The target is a CDI immunity protein domain-containing protein from Paenibacillus.

Target sequence: MFENINFYPGLVKYNEYKIDSSTILHGDNDDLQEDMFFVRYPNNYALDVGWYLGTQSFLIFIVRNLNWDEPVLRKECFTYSELEANVIQLSDWLKQLNKDFL

Starting minibinder sequence: QPRPFTAEEIAEILALVEEMYADNEGDPRKQQYLNSVRNLLRRIPPTEDLGDEVVRRLRLRLRVNGQADAFSDAELEALAALIDEFVARRLQ

Folding the sequences together gives this model.
């Protein structure tokens, strides 16, 4: 996912599922999982992307210091194009927060 | 500081998750969450991130599913007991 986005200085920890704007967003699709994409940043921020059958949507979580109990941000996206647009914006914001590591 | 899980501890937890997965055939919401548990355990780096981070991430995902009425109260208690077992193993 997101092959055209540069996450530096973030480190992509896993990106194992191949989906795009043509992917049918249905619960029977084995490529739609809660653990699809994860990036860690030097300032201890992280970006997490997954599909949740319970909400039938993509969720983006941003966490600080791996504190999943209190995410900095939760964003719901209902299409891949919406997801990609939000990940672009959030990756730009996370890059700015990490400018001292560039 | 919680210690990393051993390979034997991970194998025991995975066996419990596989049993729950098989017991919930025909329930795709529960099977998706249990698959998420299984995948996170399989991705466990042999590093310091394993313990608290994995448990807290699984609790968040469980909370998302509960908020969408994906699970009954009994199911949420069973999944929370699995998470508590992960925590208990790390404290030993």
């Amino acid at each position: 996912m997101f092959e055209n986005i540069n996450f530096y200085p973030g480190l992509v920890k896993y990106n194992e599922y191949k989906i795009d704007s043509s992917t049918i967003l249905h619960g029977d699709n084995d490529d739609l999982q809660e653990d699809m994409f994860f990036v860690r940043y030097p300032n201890n921020y992280a970006l997490d992307v997954g599909w949740y059958l319970g909400t039938q949507s993509f969720l983006i979580f941003i966490v600080r210091n791996l504190n999943w109990d209190e995410p900095v941000l939760r964003k719901e996206c209902f299409t891949y194009s919406e997801l990609e647009a939000n990940v672009i914006q959030l990756s730009d914001w996370l890059k700015q927060l990490n400018k001292d590591f560039l | 500081q919680p210690r990393p899980f051993t390979a034997e501890e991970i194998a025991e937890i995975l066996a419990l998750v596989e049993e729950m997965y098989a017991d919930n055939e025909g329930d795709p919401r529960k099977q998706q969450y249990l698959n998420s548990v299984r995948n996170l355990l399989r991705r466990i780096p042999p590093t310091e991130d394993l313990g608290d981070e994995v448990v807290r991430r699984l609790r968040l995902r469980l909370r998302v599913n509960g908020q969408a009425d994906a699970f009954s109260d009994a199911e949420l208690e069973a999944l929370a007991a699995l998470i508590d077992e992960f925590v208990a193993r790390r404290l030993q």

Every structure and binding effect described here is computed, not measured.

## Step 1: R61E

R61E makes predicted binding weaker. In helix 3 of the binder, R61 lies against the target's E34, D35 and Y52 and forms a salt bridge with its D48. Glutamate gives up that bridge and brings a negative charge close to E34. Binder R57 takes over the pairing with D48, but an acid probably remains a poor match for this acidic patch. The starting design is kept.

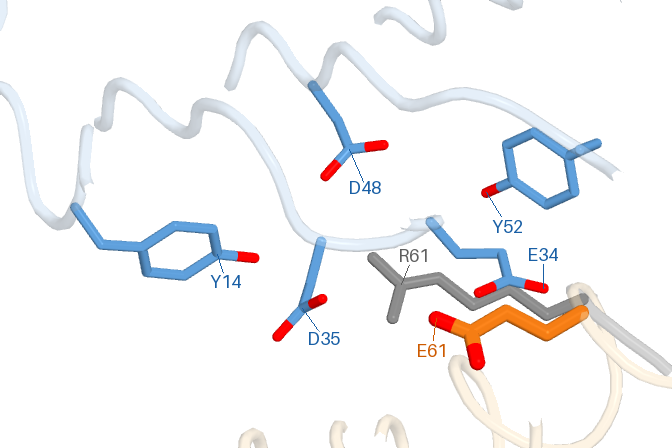
R61E beside target E34, D35, D48 and Y52, with the old side chain gray, the new one orange and target residues blue. Only one of the repeated predictions is pictured each time, with dashes for its possible hydrogen bonds; only those that persist from model to model count as bonds in the text.

## Step 2: R56A, L60G and R61K

The computed effect of R56A, L60G and R61K together is about null. Shortening helix 3 residues 56 and 60 removes most of their contact around target W68, while K61 preserves arginine's salt bridge to target D48 and hydrogen bond to Y52. New packing by binder Y33, L40 and E53 may offset the losses. The mutations are not kept.

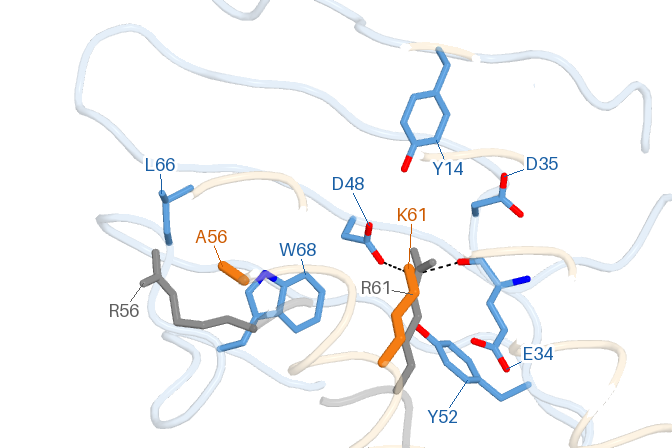
R61K and R56A with target E34, D35, D48, Y52, L66 and W68.

## Step 3: N35H

Judged against the best design so far, the N35H variant's predicted hold is neither firmer nor looser. In helix 2, N35 hydrogen-bonds to target Q33, whereas histidine finds no lasting partner. Binder N39 picks up a bond to Q33, which may compensate. Asparagine stays.

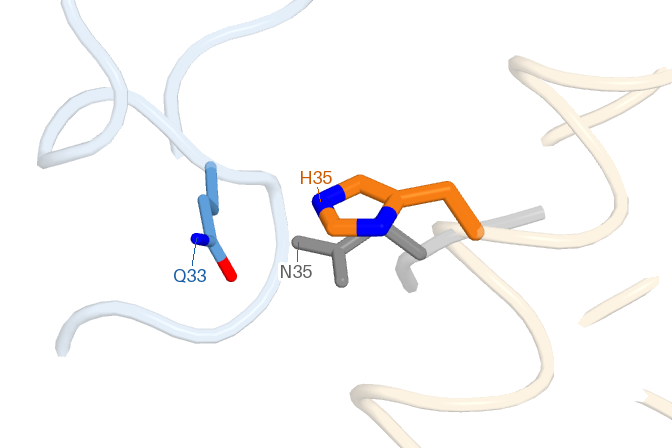
N35H beside target Q33.

## Step 4: V64S

For binding to the target, V64S is predicted to be very harmful. V64, in helix 3, rests against target Y52, L59 and F61. The serine variant cannot be placed reliably, so its contacts are unknown, but a small polar side chain is a plausible misfit for this hydrophobic cluster.

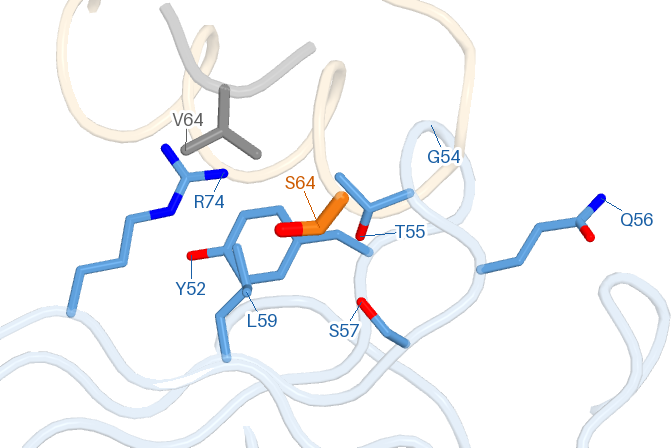
V64S laid onto the earlier design's pose, near target Y52, L59 and R74.

## Step 5: R29V

R29V makes modelled binding stronger. Arginine at this helix 2 position touches target L53; valine keeps that contact and extends it to G54. A compact nonpolar group may suit this loop better than a long, flexible, charged one. The variant becomes the best design so far.

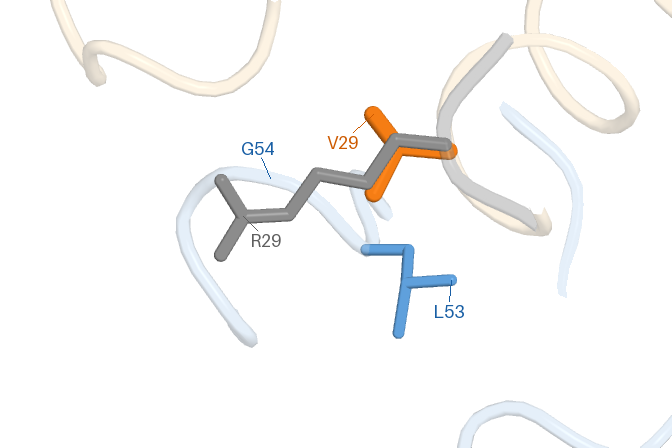
R29V beside target L53 and G54.

## Step 6: N35K

The predicted effect of N35K is unfavorable. Lysine trades the hydrogen bond to target Q33 for a salt bridge with D30. One helical turn away, binder Q32 loses its hydrogen bonds to the target backbone at W51 and L53, which may cost more than the new charge pair returns.

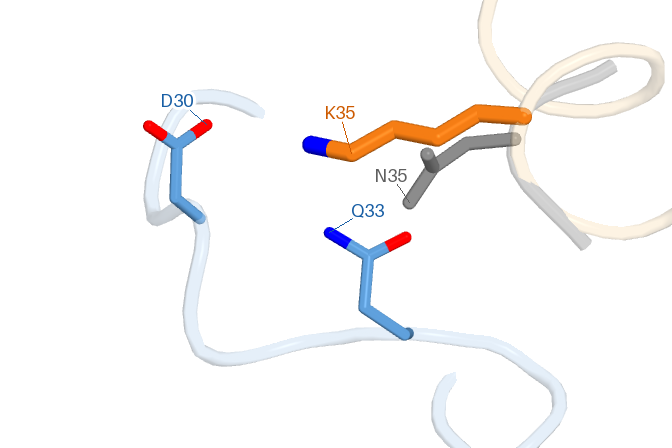
N35K with target D30 and Q33.

## Step 7: R56A

Compared with the best design so far, R56A is expected to hold the target about as firmly. Alanine loses the salt bridge to target D69 but still touches W68. Salt bridges appear between binder E53 and target R40, and between binder R57 and target D48, perhaps balancing the loss. R56 is retained.

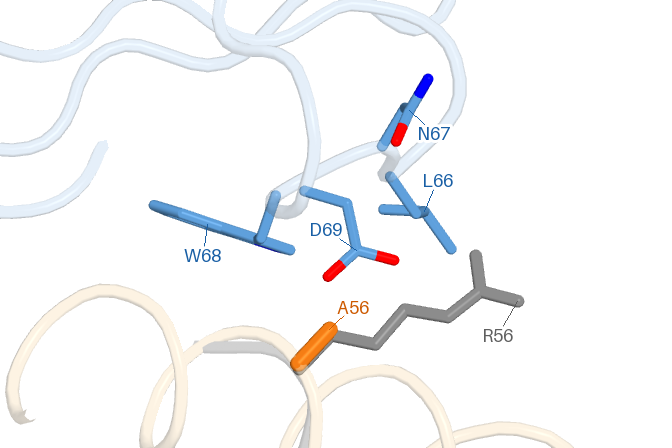
R56A beside target L66, N67, W68 and D69.

## Step 8: L60G

For predicted binding, L60G is harmful. Leucine nestles among target F61, W68 and P71, while glycine only grazes W68. Binder E53 and R56 also lose contact with that tryptophan. Lost hydrophobic burial and a more flexible helix are likely causes. The same mutation is tolerated in step 2, so its cost seems to depend on the surrounding sequence.

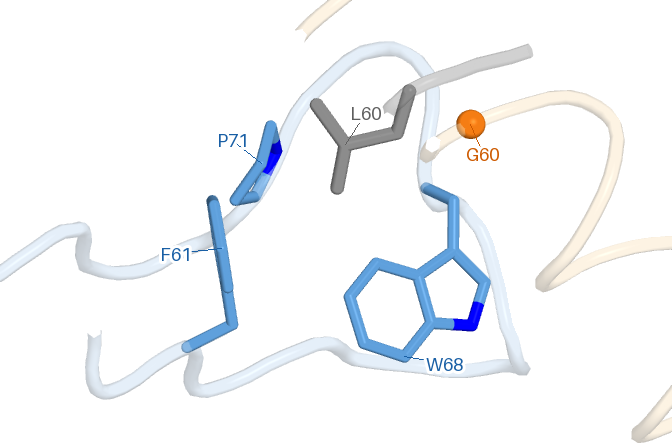
L60G with target F61, W68 and P71.

## Step 9: N39V, R57A and L60I

Together, N39V, R57A and L60I make predicted binding much weaker. Beforehand, binder N39 hydrogen-bonds to target Y17 and D35, and binder R57 bonds to target Y14 while lying against F38 and W68. Valine and alanine side chains cannot supply such hydrogen bonds, and isoleucine changes the shape offered to target F61. No reliable complex emerges, and the damage cannot be assigned to one mutation.

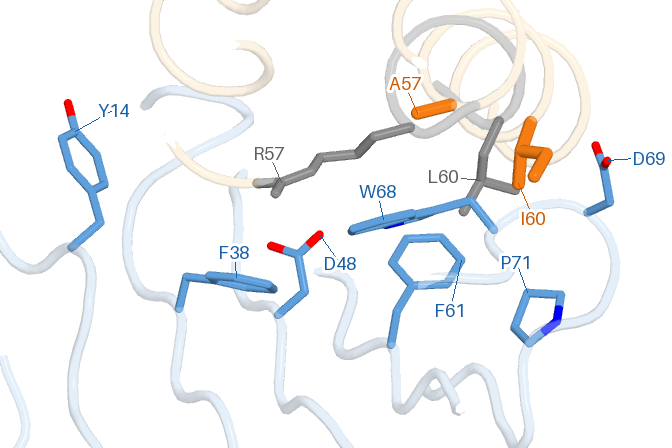
L60I and R57A with target Y14, F38, F61, W68 and P71.

## Step 10: Y33K

The computed effect of Y33K is strongly unfavorable. Tyrosine in helix 2 only brushes target E34, and lysine forms a salt bridge with it. Elsewhere, binder N39 loses its bond to target D35, and binder R56 separates from target D69. These contacts hardly explain so large a drop; the aromatic ring may support the binder's own fold.

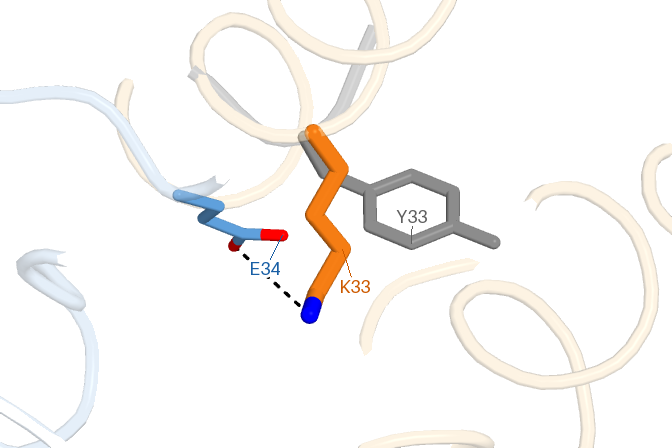
Y33K beside target E34.

## Step 11: P28F

Against the best design so far, the P28F variant's modelled hold is looser. Proline in helix 2 sits against target L53, but phenylalanine meets G27 instead. As in step 6, binder Q32 loses its bonds to the target backbone at W51 and L53, suggesting that the bulky ring disturbs the local fit.

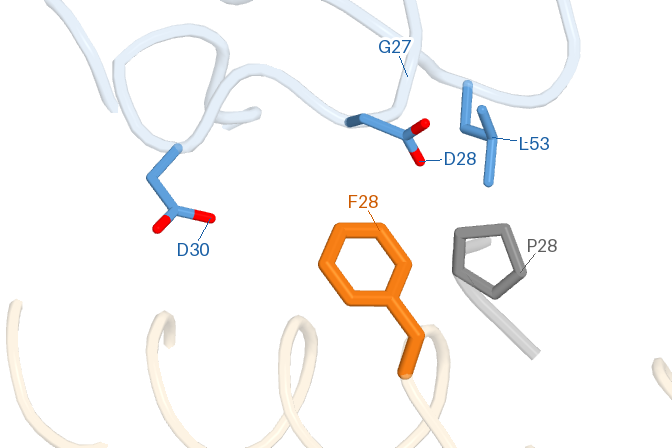
P28F with target G27, D28, D30 and L53.

## Step 12: R56Y, R57F and N65I

The combination of R56Y, R57F and N65I is predicted to be very harmful to binding. Both new rings in helix 3 reach target F38, but the salt bridge to target D69 and the hydrogen bond to Y14 disappear. Isoleucine offers no steady contact in place of N65's bond to target E34, and the binder shifts. Added hydrophobic surface apparently does not replace these polar interactions, though the individual effects are unresolved.

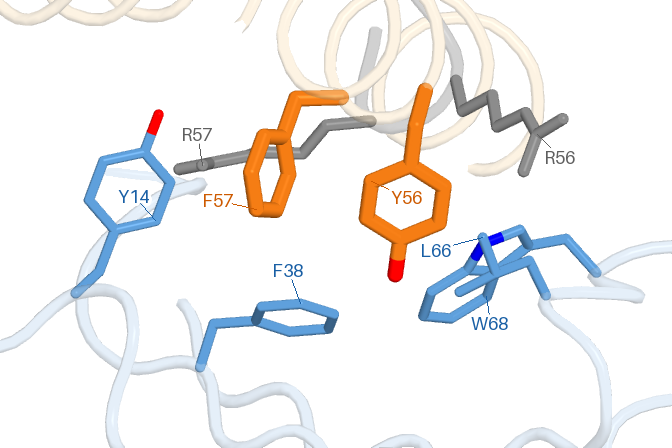
R56Y and R57F near target Y14, F38, L66 and W68, with the old binder laid onto the new pose.

## Step 13: V29I, L60G and R61K

V29I, L60G and R61K together make computed binding weaker. Isoleucine retains valine's contacts with target L53 and G54, and K61 pairs with target D35 and D48. Glycine again gives up the packing against target F61 and P71. Since L60G alone weakens this same design in the step 8 prediction, it is the likeliest cause.

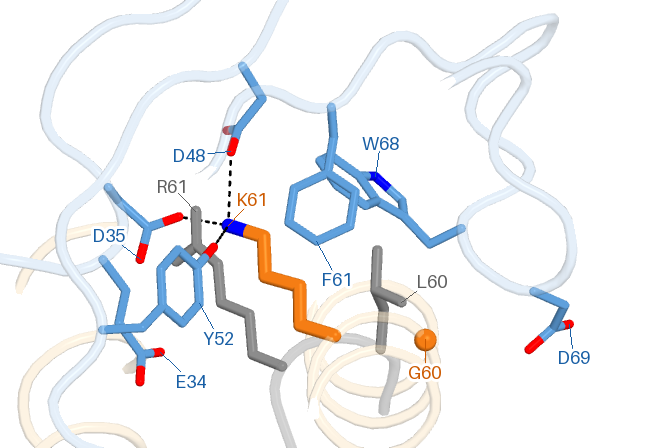
R61K and L60G with target D35, D48, Y52, F61 and W68.

## Step 14: N35K, G51P and R61K

The joint predicted effect of N35K, G51P and R61K is favorable. K61 forms salt bridges with target E34 and D35 in place of arginine's bridge to D48. In helix 2, binder R42 gains a salt bridge to target E16, and binder R43 gains hydrogen bonds to target Y17 and the D35 backbone, while binder V29 and Q32 lose some contacts.

K35 gives up the bond to target Q33, and neither it nor P51 touches the target steadily, although proline might stiffen the beginning of helix 3. No single mutation can be credited, and N35K alone is unfavorable in step 6. All three join R29V in the new best design so far.

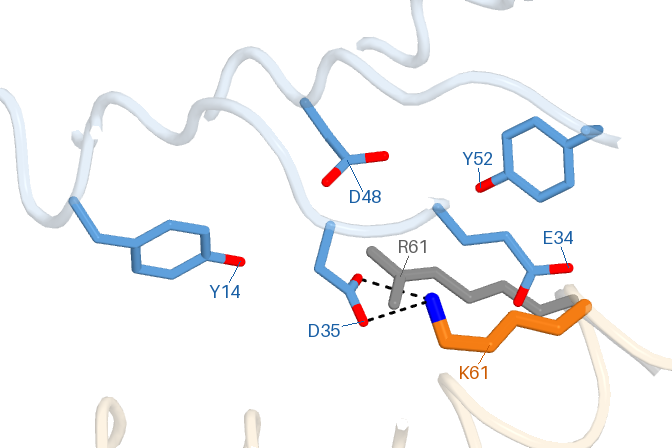
R61K with target Y14, E34, D35, D48 and Y52.

## Step 15: L40E

Judged against this new best design, the L40E variant's predicted hold is looser. The helix 2 position is marginal to the interface: leucine skims target D35, and glutamate skims Y14. Yet binder R42, R43 and R57 lose their respective links to target E16, Y17 and Y14. An added acid may distract these arginines or be repelled by the acidic target surface.

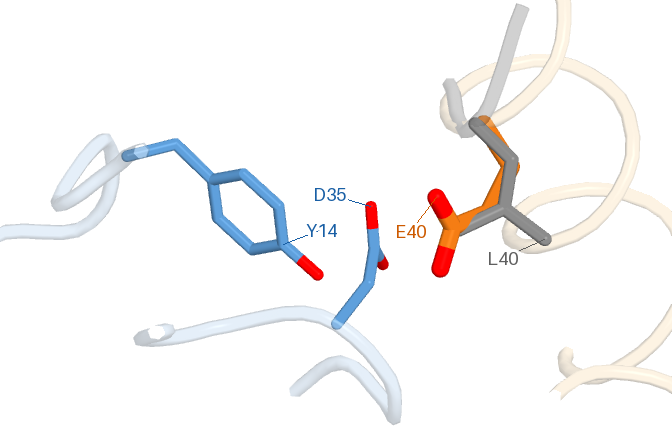
L40E beside target Y14 and D35.

## Step 16: R56D

For modelled binding, R56D is very harmful. Aspartate still touches target W68 but loses D69, and binder R42 and R43 lose polar contacts gained in step 14. Because alanine is tolerated here in an earlier design, shortening alone is an unlikely explanation. A negative charge near target D69, or aspartate's poor fit within a helix, is more plausible.

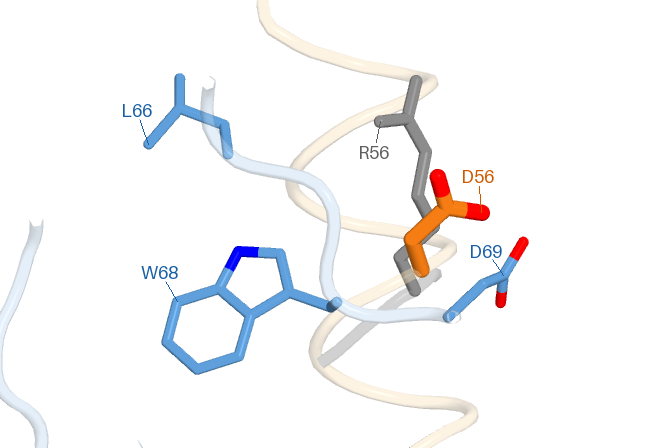
R56D with target L66, W68 and D69.

## Step 17: R56Y, L60V and V64E

R56Y, L60V and V64E make predicted binding far weaker. Tyrosine exchanges contact with target D69 for L66, the shorter V60 no longer reaches target F61, and E64 leaves the target's Y52, L59 and F61 cluster as the binder moves. A charge facing that nonpolar surface is probably costly, consistent with step 4, but its share is not isolated.

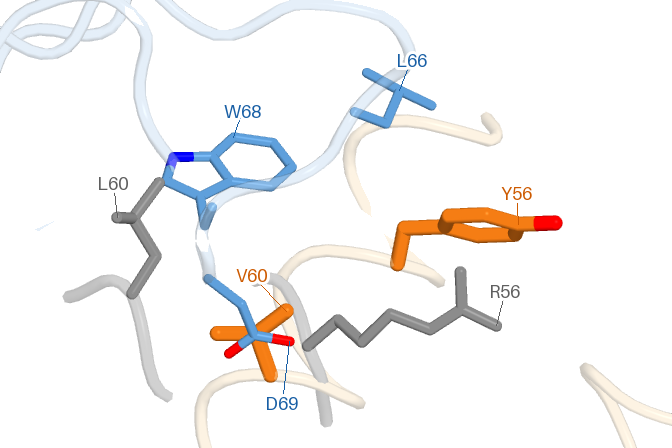
R56Y and L60V near target L66, W68 and D69, with the old binder laid onto the new pose.

## Step 18: P45K, L60G and V64P

The expected effect of P45K, L60G and V64P is strongly unfavorable. Binder loop position 45 has no stable target contact before or after. G60 scarcely reaches target W68, P64 loses valine's hydrophobic contacts, and the binder changes position. Besides removing packing, glycine and proline may destabilize this stretch of helix 3.

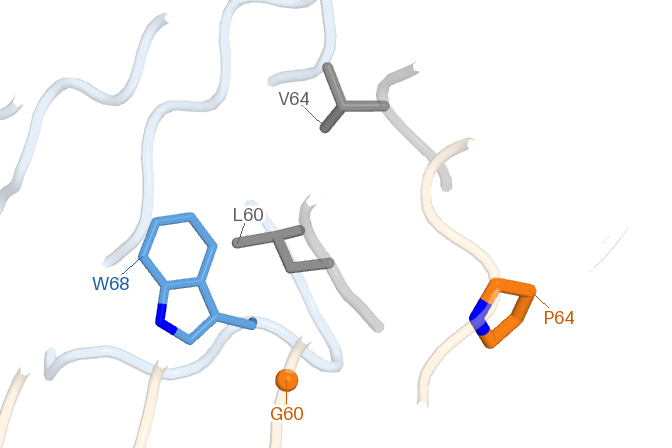
V64P and L60G near target W68, with the old binder laid onto the new pose.

## Step 19: L60G, V64P and A80L

For binding to the target, L60G, V64P and A80L are predicted to be very harmful. Position 80, in helix 4, makes no lasting contact as either residue. Positions 60 and 64 again let go of target F61, and the binder is displaced. The resemblance to step 18 points to the shared pair of mutations.

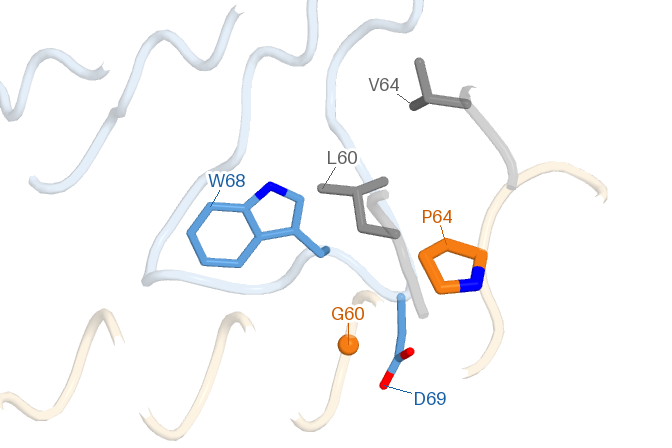
V64P and L60G near target W68 and D69, with the old binder laid onto the new pose.

## The resulting design and what the target favors

The best design overall comes from step 14. It carries R29V, N35K, G51P and R61K, has a confidently modelled interface, and is predicted to bind far better than the starting design.

Final sequence: QPRPFTAEEIAEILALVEEMYADNEGDPVKQQYLKSVRNLLRRIPPTEDLPDEVVRRLRLKLRVNGQADAFSDAELEALAALIDEFVARRLQ

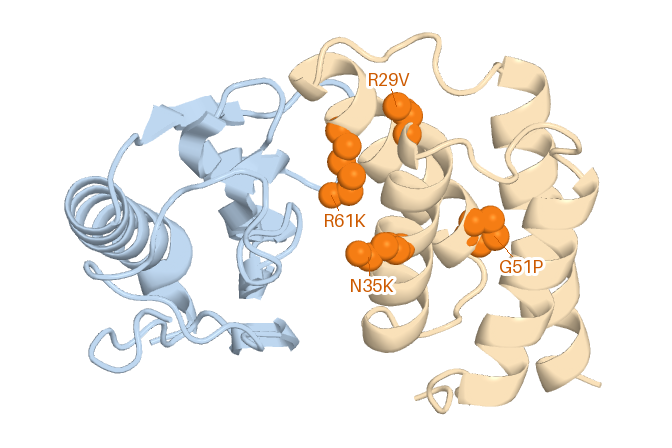
The final complex, with the target pale blue, the binder pale orange and the side chains that differ from the start as orange spheres.

The predictions favor a binder with hydrophobic anchors on helix 3: leucine at 60 against target F61 and W68, and valine at 64 against target Y52, L59 and F61. At position 29 in helix 2, valine is preferred to arginine.

Around these anchors, they favor positive charges facing the target's acids. Binder R42 and R43 pair with target E16, binder R57 with target D35 and D48, and binder K61 with target E34 and D35. Hydrogen bonds complete the fit, joining binder R43, R57 and N65 to target Y17, Y14 and E34 respectively, and binder R63 to the backbone of target W68. Position 56, beside that tryptophan, accepts arginine or, in an earlier design, alanine.

The predictions disfavor acids at binder positions 40, 56 and 61, phenylalanine at 28, a polar residue at 64 and, in most settings, glycine at 60. Combinations that put proline at 64, or make 56, 57 and 65 hydrophobic together, also fare badly. A new salt bridge is not enough in itself: lysine introduced alone at 33 or 35 gains one, yet existing contacts are lost and predicted binding weakens.